# A nanobody against a Butyrivibrio response regulator

Target, a response regulator from unclassified Butyrivibrio (possibly a single domain): MSKKILAVDDSVVETMYLKGFAGKIDDVTFEYAKSHEEAIKLCSQEKFGLILIDECMPDGDAFGLLAAIRELDDLNAKTPAIAMGNPSDFAGEEYLEKTGFANYLEKPVDFYMLKAAISLYSL

Starting binder, a 124-residue nanobody: QVQLQESGGGLVQAGGSLRLSCAASGRTDSSPAIGWFRQAPGKEREFVATVSGSGVSAVYADFVKGRFTLSRDNAKNMVYLQMNSLKPEDTAVYYCGASTVDIEDDEVYIDEYWGQGTQVTVSS

Predicted complex (target, then binder):
């Protein structure tokens, strides 16, 4: 059974890269949301092993989306989440403690960093 | 074109330490993430640890358990793997690797680059 990953990002270019990376990772299936609304809908319908959330979206910051997903129901209440963004967005270790993200990925997302994150964190 | 060269391997007794280096060179528009992998005889190559291009974040395999630490010096194009509390199970050839991404005809192509490897042997 493959691992299900939700990627939340409104960037066409970043999503193209993630789709290309997904095709090179064995036993992984990606779903994509271009808005926080789409992400919430998908998280109410499907159990994910890992959620990747872009920090810079017009809908709001990644912490706000994660909080909303955690409040839906049991389906994704404990699903690990990783923020994607620039290094400055993450203010070091304090960011993870304040937000509940398991880790973060620097953009542009690197293939080996993505593979490692999936391997370590995805349910 | 990215070229990678490992160094710092050797023979060490259990409980000892080694510091591996990965020198990166070649044409690049940015510093790629650098991963360390290892391959013991008769086994598949396995992930050890990866550090981001900026050096701000790193991911470690579970078996590392805080014994290994990555660091990065982008001014020198060097990545270091400090290996402490070495065990005989850590005996392997250690490779550093990187990838680059190209888009051609709406397809994403990933090119992987590997060093030649450095032998680490941990005796009891």
């Amino acid at each position: 059974m493959s691992k299900k990953i939700l990627a939340v990002d409104d960037s066409v270019v970043e999503t193209m890269y993630l789709k290309g990376f997904a095709g090179k990772i064995d036993d992984v299936t990606f779903e994509y949301a271009k808005s926080h609304e789409e992400a919430i809908k998908l998280c109410s319908q499907e159990k994910f092993g890992l959620i990747l959330i872009d920090e810079c979206m017009p809908d709001g910051d990644a912490f706000g989306l994660l909080a909303a997903i955690r409040e839906l129901d049991d389906l994704n209440a404990k699903t690990p989440a990783i923020a994607m963004g620039n290094p400055s967005d993450f203010a070091g270790e304090e960011y993870l403690e304040k937000t509940g993200f398991a880790n973060y990925l620097e953009k542009p997302v690197d293939f080996y960093m993505l593979k490692a994150a999936i391997s370590l964190y995805s349910l | 074109q990215v070229q990678l060269q490992e160094s710092g391997g050797g023979l060490v007794q259990a409980g000892g330490s080694l510091r591996l280096s990965c020198a990166a060179s070649g044409r690049t528009d940015s510093s790629p993430a650098i991963g360390w992998f290892r391959q013991a005889p008769g086994k598949e190559r396995e992930f050890v640890a990866t550090v981001s291009g900026s050096g701000v974040s790193a991911v470690y395999a579970d078996f590392v358990k805080g014994r290994f630490t990555l660091s990065r010096d982008n001014a020198k194009n060097m990545v270091y793997l400090q290996m402490n509390s070495l065990k005989p199970e850590d005996t392997a050839v250690y490779y550093c690797g990187a990838s680059t991404v190209d888009i051609e005809d709406d397809e994403v192509y990933i090119d992987e680059y590997w060093g030649q490897g450095t032998q680490v042997t941990v005796s009891s």

The site is largely helical. The binder's CDR3 covers a mostly hydrophobic patch around target M16, Y17, F21 and F111, while CDR2 reaches target strand residues Y104 and E106. All three CDRs and the framework meet the target helix bearing Y112, M113 and A116. Numbering is sequential along each chain and follows no antibody scheme. All structures and binding outcomes here are computed, not measured.

## The strand and the helical face

The first design combines S to N at position 57 with V to T at position 101. Binding is expected to increase relative to the starting nanobody. Binder N57 keeps serine's contact with target Y104 and adds hydrogen bonds to that residue's backbone and to target N103. Binder T101, like valine, rests against target Y17 and F21. The longer amide's reach to the strand is the likelier cause, although neither mutation is isolated. Both enter the template, the best design so far, on which each new design is built.

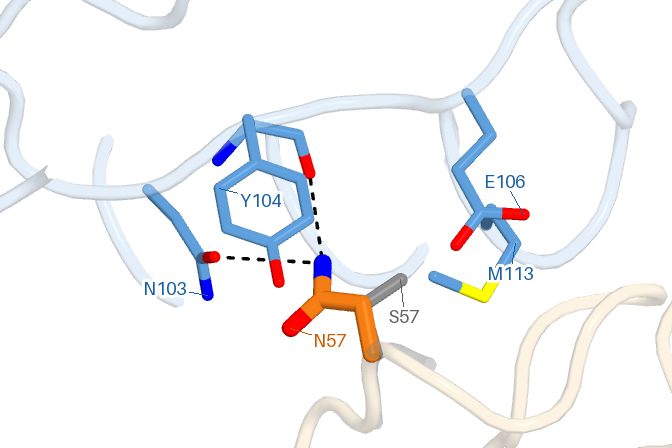
S to N at position 57, with the old side chain gray, the new one orange, and target N103, Y104, E106 and M113 blue. Here and below, any dashes link polar atoms that lie close in one sampled model; the text counts only contacts that most of the models share.

For V to S at position 59 with V to N at position 108, the prediction is reduced binding, and the template stands. Binder V59 lies against target A116 and L120, whereas serine only grazes target N103 and L120. Binder N108 trades valine's packing against target M16 and Y17 for hydrogen bonds to their backbones. The lost hydrophobic contact plausibly outweighs these bonds.

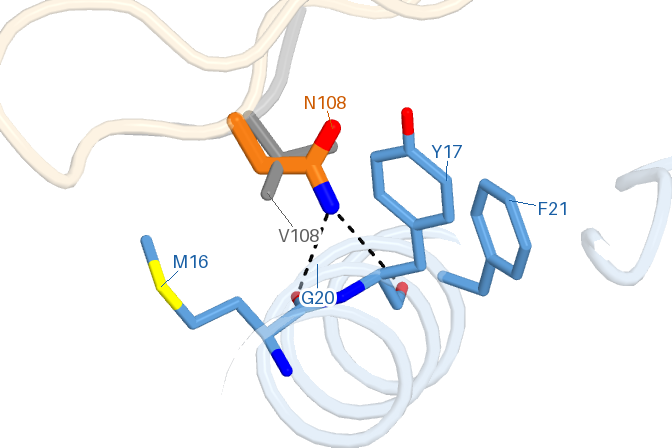
V to N at position 108, with target M16, Y17, G20 and F21.

A to L at position 33, S to N at position 54 and A to R at position 58 send predicted binding far below the template's. In the template, binder A33 sits against target D110 and M113, binder S54 hydrogen-bonds to target E106, and binder A58 brushes target N103. The variant cannot be placed reliably on the target, so contacts cannot explain the loss. It is dropped.

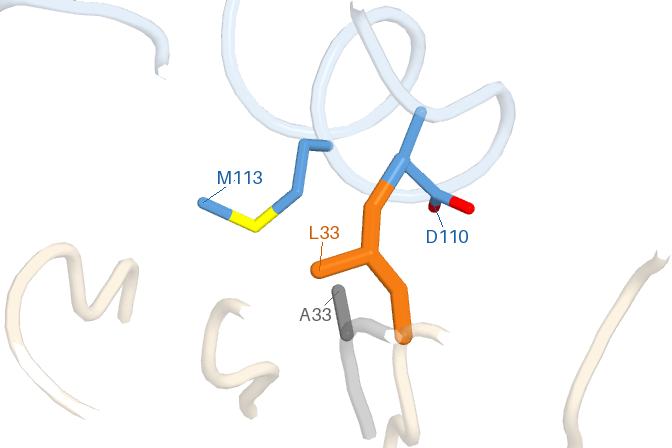
A to L at position 33, with target D110 and M113.

## The base of CDR3 and the CDR2 loop

With S to H at position 99, the binder is predicted to bind less avidly, and serine stays. Serine skims target D110, F111 and Y112. Histidine presses against them and hydrogen-bonds to D110 and the F111 backbone, but binder E112 and T50 lose their hold on target Y112. The ring seems to gain contacts at its neighbours' expense.

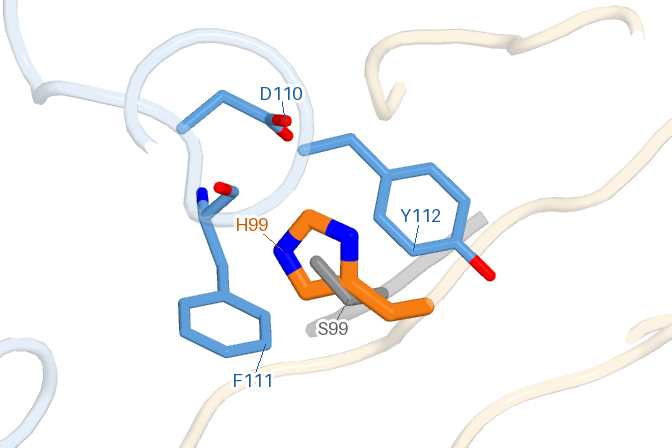
S to H at position 99, with target D110, F111 and Y112.

One would expect the design with S to R at position 54 and A to F at position 98 to bind more weakly than the template. Binder R54 exchanges serine's hydrogen bond to target E106 for contact with target P87. Binder F98, despite its bulk, remains marginal to target Y112. Either mutation could be responsible, and neither is kept.

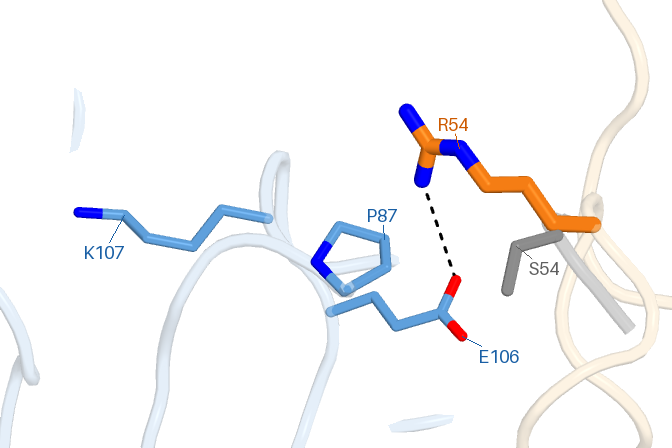
S to R at position 54, with target P87, E106 and K107.

The modelled effect of G to W at position 97 with A to M at position 98 is to weaken binding. Binder W97 settles against target Y112, which glycine hardly reaches, while binder M98 loses alanine's faint contact there. Binder F37 and T50 come away from target Y112, and binder V59 from target A116, suggesting that added bulk disturbs the fit. Both mutations are discarded.

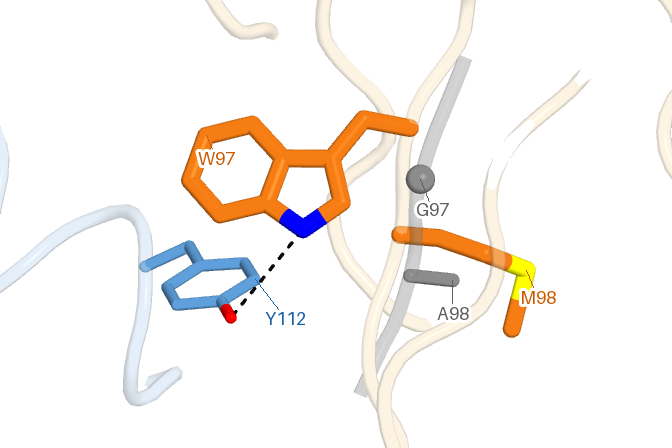
G to W at position 97 and A to M at position 98, with target Y112.

Once S to A at position 99 is introduced, binding is expected to increase, and this design becomes the template. Binder A99 fits against target F111 and Y112, where serine makes only glancing contact. Taken with histidine, this suggests that the aromatic surface suits a small nonpolar partner.

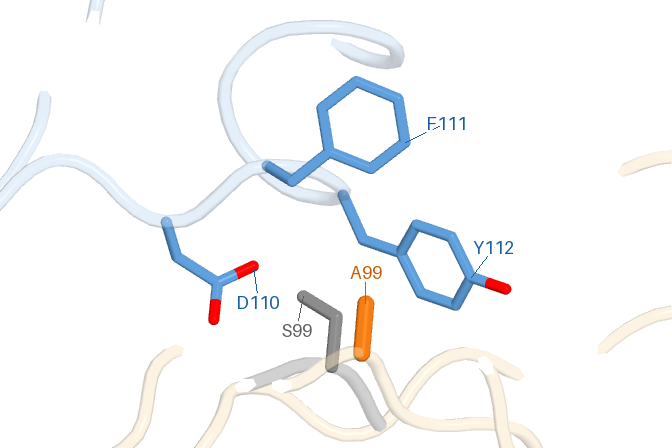
S to A at position 99, with target D110, F111 and Y112.

For V to R at position 56 with T to V at position 100, the prediction is enhanced binding, and both are carried forward. Binder V56 lies at the fringe of target Y104 and E106. Arginine hydrogen-bonds to the target P87 backbone and, through its own backbone, to target Y104. Binder position 100 has no persistent target contact before or after. The new bonds offer an explanation, though an indirect contribution from binder V100 remains possible.

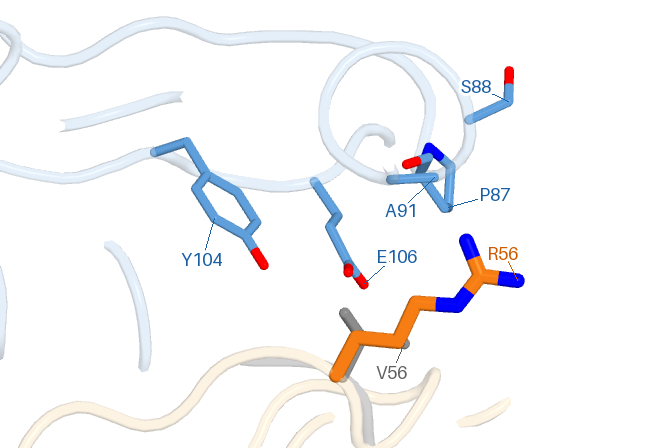
V to R at position 56, with target P87, S88, A91, Y104 and E106.

N to L at position 57 with I to T at position 103 leaves computed binding flat and the template unchanged. Binder L57 gives up the strand hydrogen bonds but lies against target Y104 and M113, while binder V59 loses target A116. Binder T103 retains isoleucine's contacts with target M16 and Y17. New packing may offset the losses.

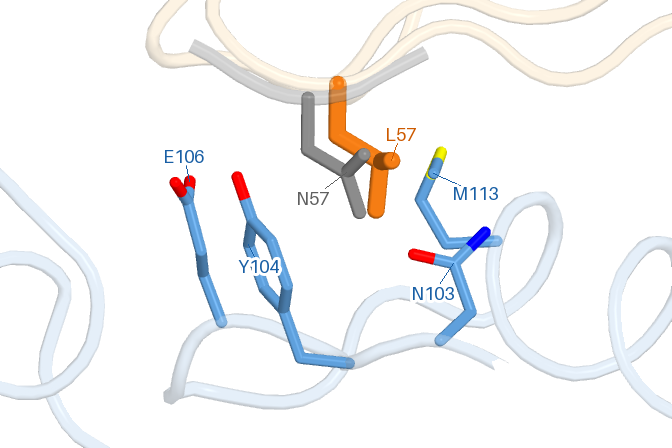
N to L at position 57, with target N103, Y104, E106 and M113.

With A to G at position 98, the binder is predicted to bind far less avidly, so alanine stays. Both residues scarcely reach target Y112, and the contacts do not explain the drop. Glycine's flexibility may loosen the base of CDR3.

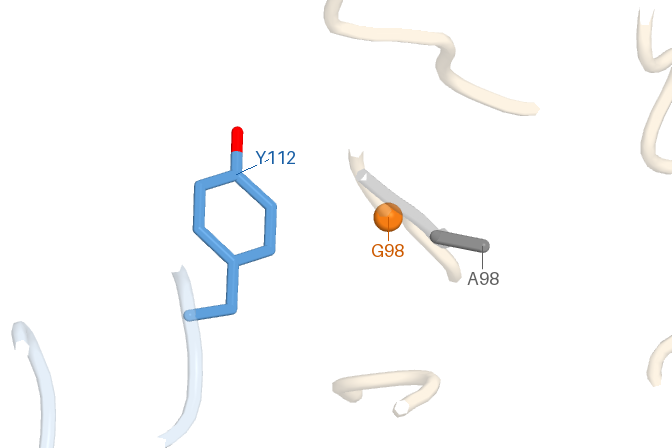
A to G at position 98, with target Y112.

## The M16 patch and the surface around E106 and M113

One would expect the design with D to M at position 106 to bind about as tightly as the template, which is retained. Either side chain leans on target M16, suggesting that charge matters little at this binder position.

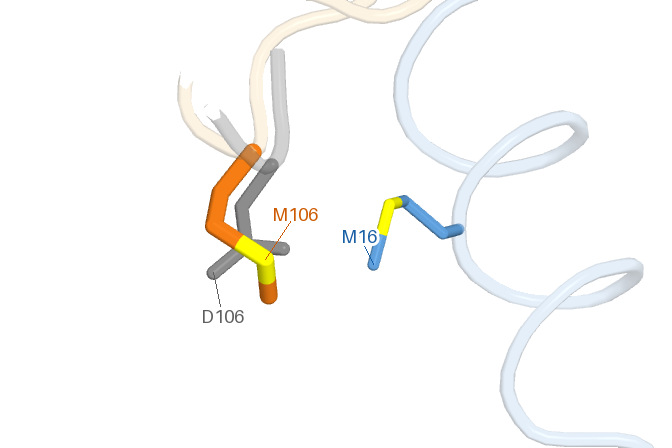
D to M at position 106, with target M16.

The modelled effect of S to D at position 52, V to L at position 59 and I to V at position 103 is to strengthen binding. Binder L59 keeps target A116 and exchanges L120 for M113 and A117, perhaps fitting the helix better. Binder V103 still meets target M16 and Y17. Binder D52 replaces a hydrogen bond to target E106 with a normally unfavourable approach of like charges, but binder R56 gains a salt bridge to that glutamate and packing against target P87. All three mutations join the template, their separate contributions unknown.

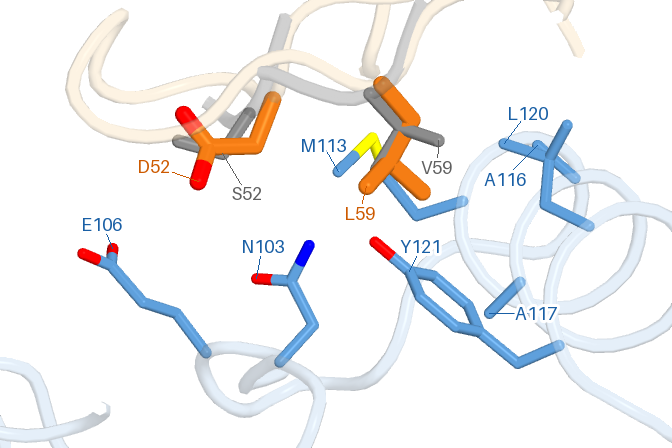
V to L at position 59 and S to D at position 52, with target residues including E106, M113, A116 and A117.

Once D to N at position 106 and I to V at position 110 are introduced, binding is expected to stay level. Binder position 106 now only brushes target M16, as either residue. Binder V110 preserves isoleucine's contacts with target F21, K24 and F111, so the smaller hydrophobe apparently suffices. The template stands.

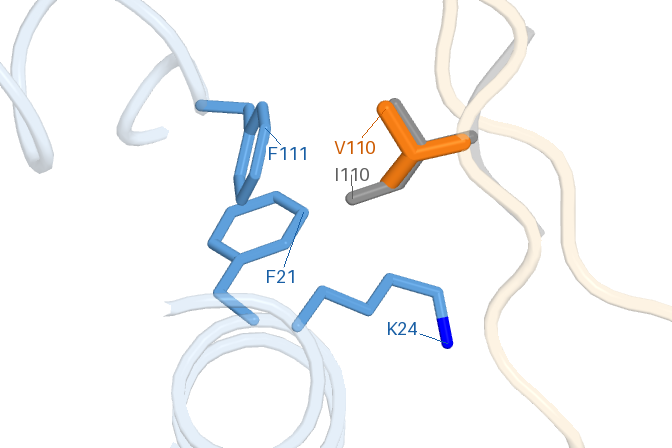
I to V at position 110, with target F21, K24 and F111.

For S to G at position 54 with L to Y at position 59, the prediction is essentially unchanged binding, and neither is adopted. Binder Y59 keeps leucine's contacts, extends to target N103, L105, L120 and Y121, and hydrogen-bonds to the target Y104 backbone. Binder G54 loses the bond to target E106, and binder V108 loses target M16. Gains and losses may cancel.

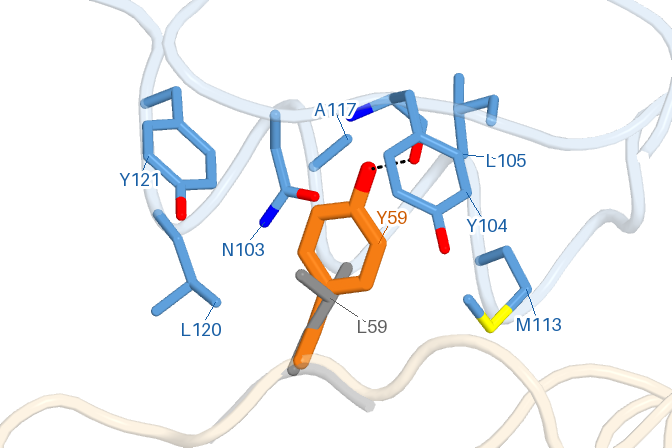
L to Y at position 59, with target N103, Y104, L105, M113, A117, L120 and Y121.

N to G at position 57 with A to V at position 98 takes computed binding far below the template's, and both are dropped. In an altered pose, binder G57 loses the strand hydrogen bonds and merely grazes target V13, while binder V98 has no lasting target contact. The salt bridge from binder R56 disappears, and binder T101 and V108 leave target Y17. Lost anchoring, a distorted CDR3 base, or both could account for this.

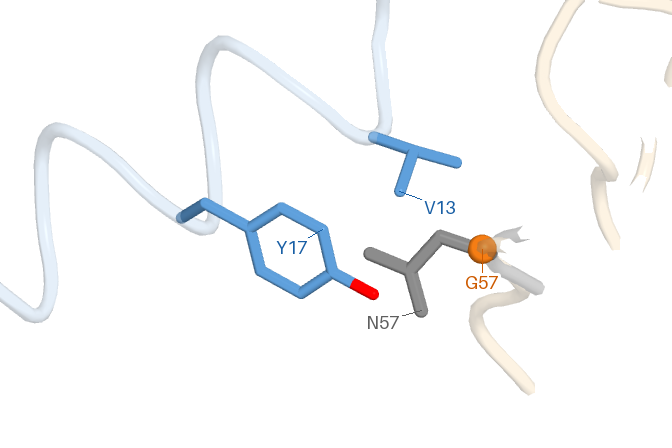
N to G at position 57, with the old binder laid onto the new pose and target V13 and Y17 drawn.

With D to G at position 52 and A to P at position 98, the binder is predicted to bind far less avidly, and the template is kept. Binder G52 retains only a trace of aspartate's contact with target M113, and binder P98, like alanine, hardly meets target Y112. These modest contact changes explain little, although glycine and proline could each alter loop shape.

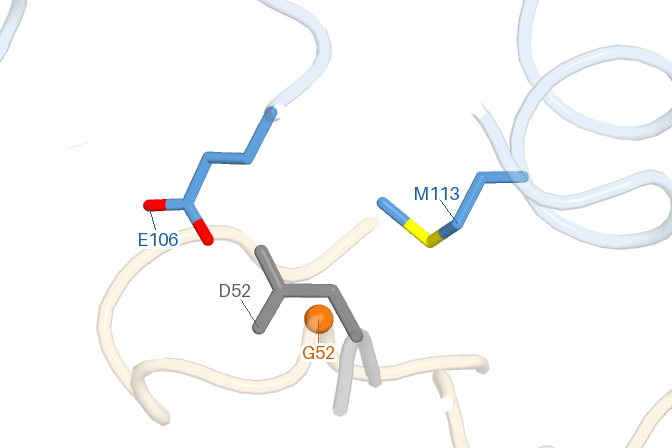
D to G at position 52, with target E106 and M113.

## The whole interface

The best design overall is predicted to bind far better than the starting nanobody. Its mutations give it D52, R56, N57, L59, A99, V100, T101 and V103, and its interface is modelled with confidence.

Final sequence: QVQLQESGGGLVQAGGSLRLSCAASGRTDSSPAIGWFRQAPGKEREFVATVDGSGRNALYADFVKGRFTLSRDNAKNMVYLQMNSLKPEDTAVYYCGAAVTDVEDDEVYIDEYWGQGTQVTVSS

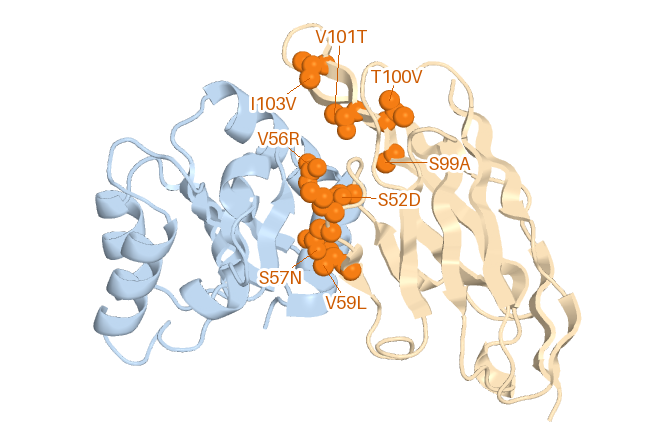
The final complex, with the target pale blue, the binder pale orange, and side chains that differ from the start as orange spheres.

The predictions favor polar anchoring along the target strand: binder N57 bonding to target N103 and Y104, and binder S54 and R56 engaging target E106. Across the helices they favor mostly nonpolar contact. Binder A33, F37, F47 and a small A99 cover the target from D110 to A116, alongside leucine or possibly tyrosine at binder position 59, while binder E112 hydrogen-bonds to target Y112. Compact, branched side chains at binder positions 101, 103, 108 and 110 cover the patch around target Y17 and F21. Binder position 106 is permissive.

The predictions also favor keeping binder A98, since every design replacing it fares worse, although only glycine is tested alone. They disfavor bulk at binder positions 97 to 99 and the pairing of small polar residues at 59 and 108. Added contacts appear to help only when the existing fit survives, particularly around target Y112.